The target is the regulatory protein GemA from Maridesulfovibrio sp., or possibly one domain of it: MTNHKKALIQKAAIGRRQIPIDDEAYYTLLRTRYGVESSKDLSVKQLGDLLGLYSRQFGWEPKPKMKKGKAPKAKAAQAQVRLIFVLWRQLAELGEIRDGSREATVSWVQKQTVCDEQPEGCADPNWLTPKQASGLVERLKKWQERVERRLKTGS

The starting design is a 69-residue minibinder: SRRRRLYYQLLAYIVILRFLAPKASPRKRRIIRRMIREIRDVVNSDASERVRSRARRRARRVVRAILAQ

The site on the target combines a loop stretch (P20, I21, D22), a helical face (E24, A25, T28, L29, T32, R33) and a patch where another helix ends in a loop (L53, Q57, F58, G59). The binder lays its first helix across this surface, while its third helix offers R56, R60 and R64 to the target's acidic D22 and E24. All structures are computed, and each change in binding reflects how a structure prediction model rates the interface, with nothing measured. Every substitution is made in the binder, starting from the best design so far, the incumbent.

## Mutant 1: R5I and Y13Q

Once R5I and Y13Q are made, the binder is predicted to grip about as tightly as the incumbent, which stays. In the first helix, I5 rests against target P20 as arginine did, while Q13 only grazes target D22 and A25, where tyrosine lay against A25. The pose shifts, and gains elsewhere may offset the losses.

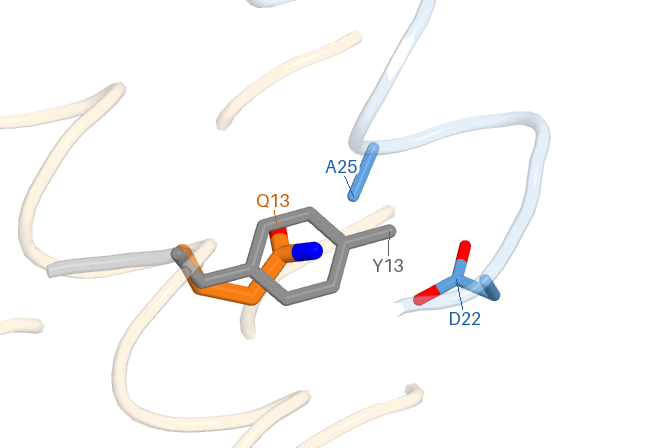
Y13Q beside D22 and A25, with the old side chain gray, the new one orange and target residues blue. Only one of the repeated predictions is pictured each time, with dashes for its possible hydrogen bonds; the discussion ignores those that don't recur across predictions.

## Mutant 2: Y13L

For the Y13L variant, predicted binding strength shrinks sharply. Tyrosine's contact with target A25 gives way to no reliable placement of the binder. Since glutamine was tolerated alongside R5I, this position may prefer a side chain with a polar tip.

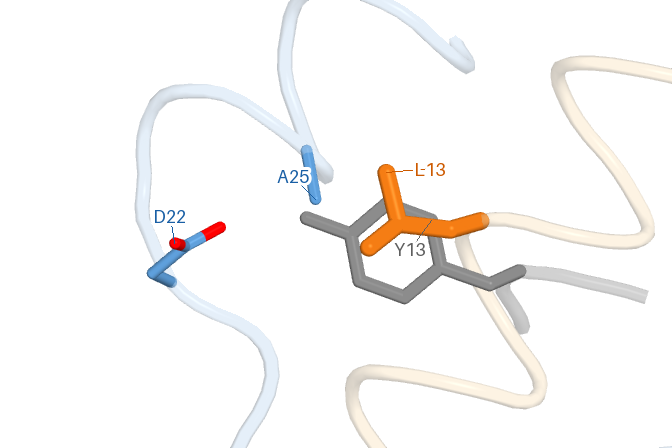
Y13L near target D22 and A25.

## Mutant 3: A12L

For modelled binding, A12L is highly detrimental. The methyl group of A12, midway along the first helix, nestles against target I21 and F58. With leucine the model finds no convincing pose, probably because there is too little room.

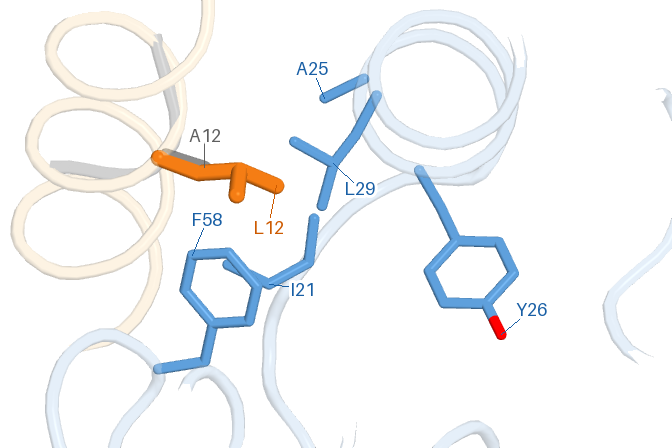
A12L, overlaid on the earlier pose, among target I21, A25, L29 and F58.

## Mutant 4: Q9N

The Q9N variant shows far better predicted binding and becomes the incumbent. Glutamine hydrogen-bonds to the backbone of target P20 and touches I21. Asparagine keeps the I21 contact but hydrogen-bonds to both the backbone and the side chain of D22. Its amide, one methylene closer to the helix, seems better placed for this loop. Binder L11 also gains contact with target F58, while Y8 leaves Q57 and G59.

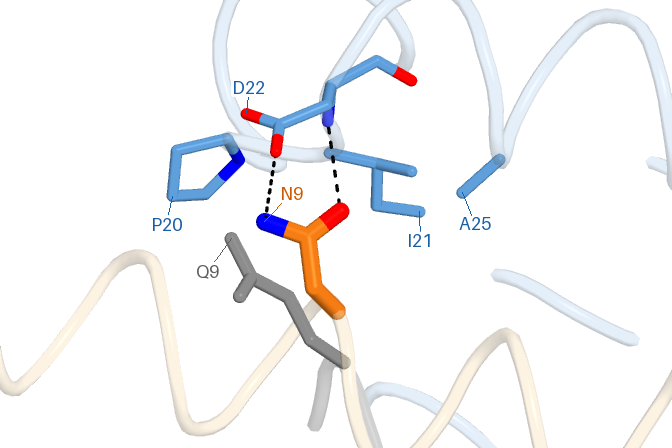
Q9N beside target P20, I21 and D22.

## Mutant 5: Y8R and V63I

Once Y8R and V63I are made, the binder is expected to grip far more loosely, and no dependable pose emerges. Y8 lay against target P20 and F58, whereas V63, in the third helix, only brushed T28. Trading a ring for a flexible, charged chain is the likelier cause, though neither substitution is tested alone.

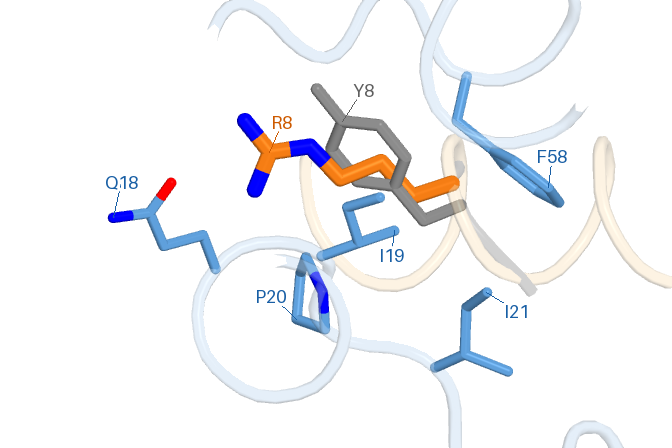
Y8R, overlaid on the earlier pose, near target P20, I21 and F58.

## Mutant 6: A12P and V15R

With A12P and V15R, computed binding strength falls steeply, and the binder cannot be placed with confidence. Proline tends to disrupt a helix, here just where it meets target I21 and F58. Arginine brings charge to valine's largely nonpolar niche among target L29, L53, Q57 and F58. Either could suffice.

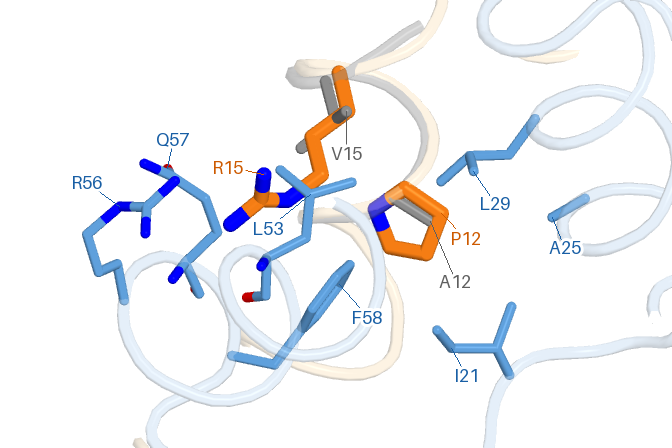
A12P and V15R, overlaid on the earlier pose, facing target I21, L29, L53 and F58.

## Mutant 7: L11F

L11F is predicted to be strongly detrimental to binding. Like leucine, the ring touches target F58, and it also reaches D124 and W127, outside the main site. The contacts do not explain the loss, but they show that touching more of the target need not help.

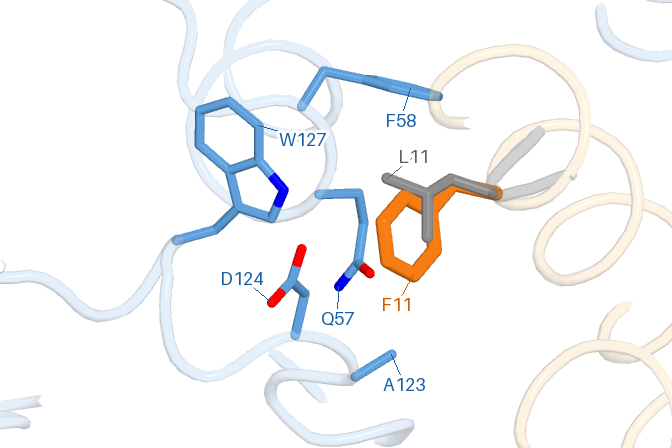
L11F with target F58, D124 and W127.

## Mutant 8: Y8S and R60Y

The Y8S and R60Y variant shows much poorer modelled binding. Serine still meets target P20 but no longer reaches F58. Y60 remains against target E24, without arginine's complementary charge. The pose shifts, and despite new polar contacts, binder L11 leaves F58, A12 leaves I21 and R64 loses its salt bridge to E24. Both substitutions may contribute.

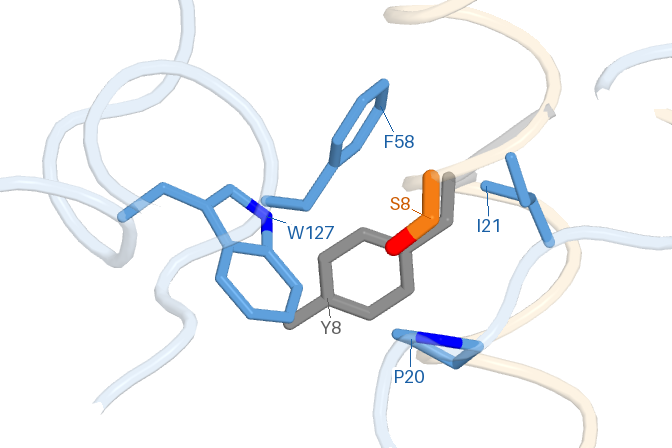
Y8S near target P20 and F58.

## Mutant 9: R4G and Y8W

Once R4G and Y8W are made, the predicted grip is far looser. Glycine gives up R4's contact with target P20 and may weaken the start of the helix. Tryptophan keeps target P20 and F58 and adds I19, in a shifted pose. Their effects cannot be separated here.

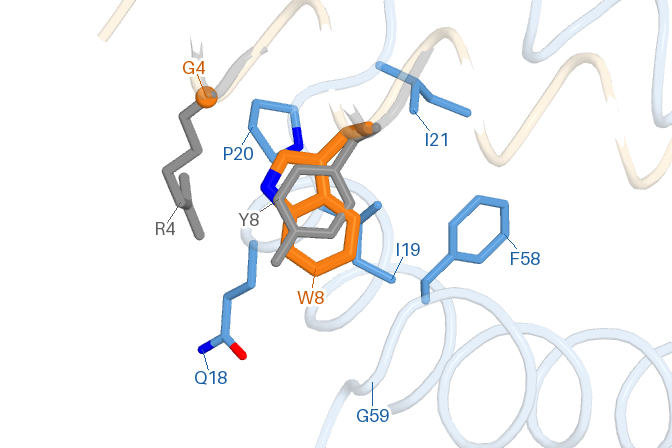
R4G and Y8W near target I19, P20 and F58.

## Mutant 10: Y8W and R56N

For the variant carrying Y8W and R56N, expected binding strength drops greatly. W8 again spans target I19, P20 and F58, while the short, neutral N56 forfeits arginine's salt bridge to target D22. Tryptophan is common to this mutant and the previous one, which casts suspicion on it.

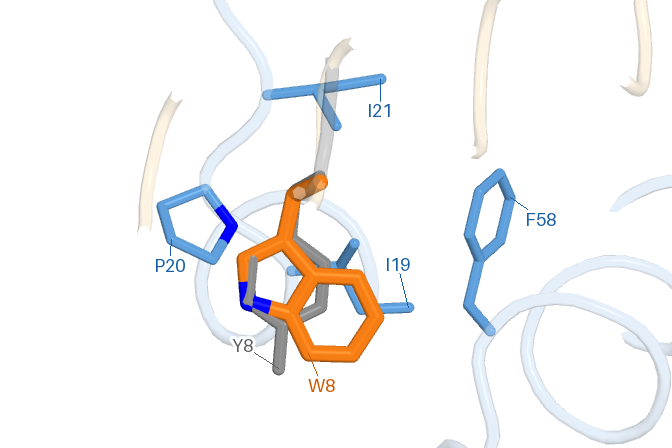
Y8W against target I19, P20 and F58.

## Mutant 11: V15H

For predicted binding, V15H is detrimental. Histidine retains target L53 and Q57 but loses valine's contacts with L29 and F58, and binder N9 trades the side chain of D22 for the backbone of P20. A flat, polar ring appears to fit this niche less well than a compact hydrocarbon.

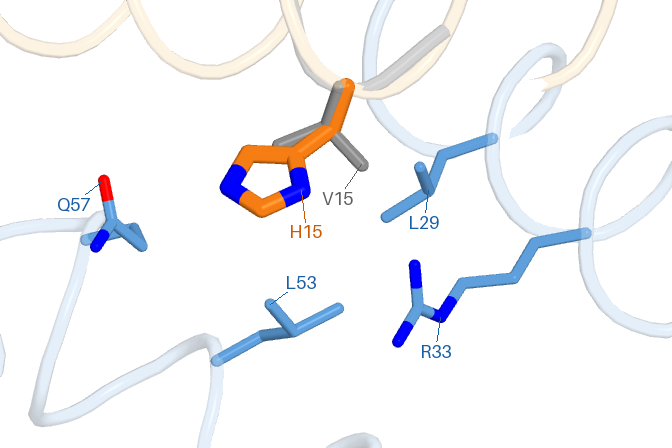
V15H among target L29, L53 and Q57.

## Mutant 12: F19A and A24S

The F19A and A24S variant shows better computed binding and becomes the incumbent, retaining Q9N. Alanine meets target T32 and R33 just as the ring did, and binder position 24, in a loop, has no lasting target contact before or after. The pose shifts: Y8 regains target Q57 and G59, L11 leaves F58, and N9 exchanges the side chain of D22 for the backbone of P20. Less bulk may let the helix settle, but neither substitution can be credited alone.

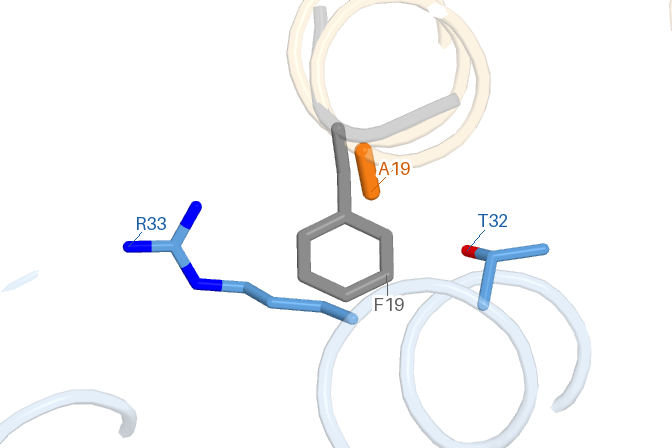
F19A beside target T32 and R33.

## Mutant 13: Y8W

Once Y8W is made by itself, the binder is predicted to grip much more loosely. Tryptophan keeps target P20 and F58 and adds I19, but loses Q57 and G59, and binder N9 loses its hydrogen bond to the P20 backbone. The larger ring probably fits poorly between the target's loops, which could also account for the earlier tryptophan mutants.

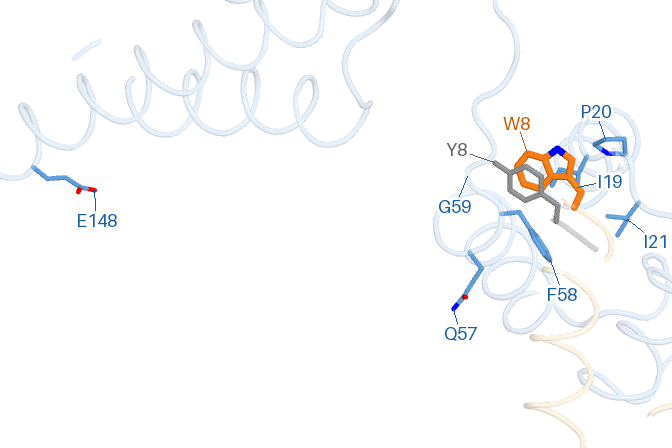
Y8W among target I19, P20, Q57, F58 and G59.

## Mutant 14: Y7L

For the Y7L variant, modelled binding strength shrinks. Neither side chain at this first-helix position holds a steady contact with the target, so the effect is presumably indirect. The pose shifts, taking neighboring Y8 away from target Q57 and G59 and toward I19.

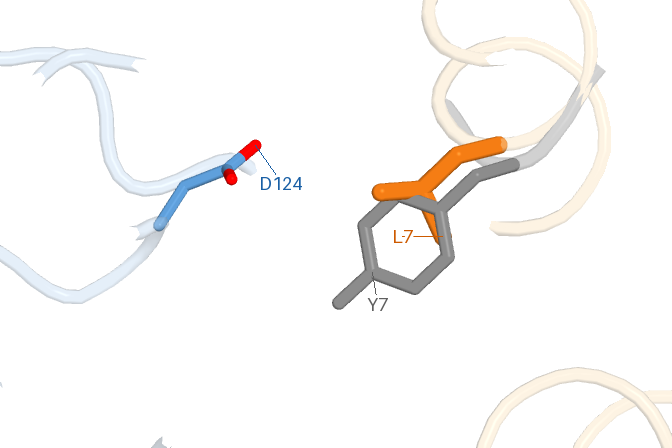
Y7L with target D124.

## Mutant 15: I16F and R52V

Together, I16F and R52V are expected to be very detrimental to binding. F16 keeps isoleucine's contacts with target A25, T28 and L29 and adds T32; position 52, in the third helix, stays clear of the target. As the pose shifts, binder R5 loses a salt bridge to D22 and N9 its hydrogen bond to P20. The ring may lever the helix off the loop, although R52V could contribute.

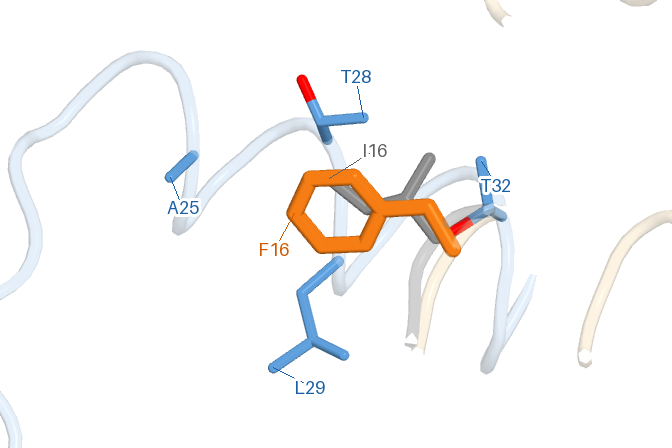
I16F against target A25, T28, L29 and T32.

## Mutant 16: A12I and V43Q

The A12I and V43Q variant shows poorer predicted binding. Isoleucine extends alanine's contacts with target I21 and F58 to A25 and L29, but the pose shifts and binder Y8 leaves Q57 and G59. Position 43, in the second helix, makes no steady contact either way. Crowding at position 12 would agree with A12L, though V43Q is not excluded.

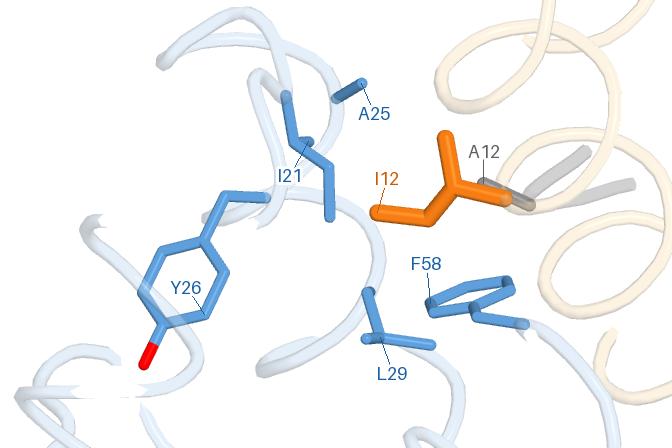
A12I among target I21, A25, L29 and F58.

## What the target wants

The best design overall is mutant 12, which carries Q9N, F19A and A24S. Its interface is modelled with confidence, and its predicted binding is far better than that of the starting design: SRRRRLYYNLLAYIVILRALAPKSSPRKRRIIRRMIREIRDVVNSDASERVRSRARRRARRVVRAILAQ

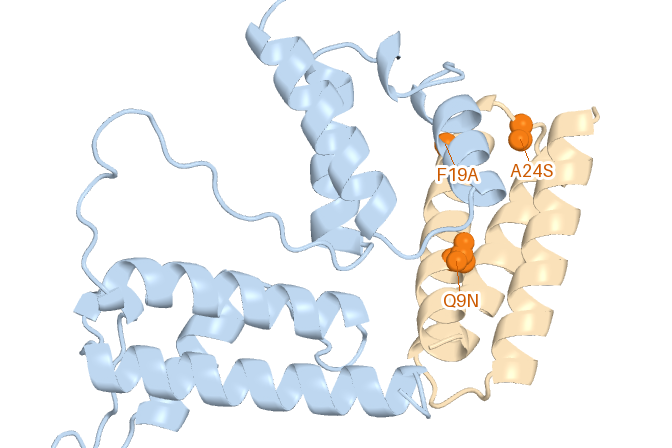
The final complex, with the target pale blue, the binder pale orange and the side chains changed from the start as orange spheres.

The predictions favor a closely fitting first helix. The clearest gain comes from asparagine at binder position 9, whose short amide hydrogen-bonds to the target's P20–D22 loop. They favor tyrosine at 8 against target P20 and F58, alanine at 12 against I21 and F58, and compact aliphatic residues at 15 and 16 around L29. Leucine is preferred to phenylalanine at 11, and tyrosine to leucine at 7 and 13. At 19, alanine is enough to meet target T32 and R33. Binder R5, R56, R60 and R64 complement the acidic D22 and E24, though none is tested alone.

What the predictions discourage most consistently is added bulk on the binding face: tryptophan at 8, phenylalanine at 11, leucine at 12 and, less certainly, phenylalanine at 16. They also argue against polar or charged residues at 15 and, tentatively, proline within the helix. On this surface, a side chain of the appropriate size appears to matter more than one that reaches additional residues.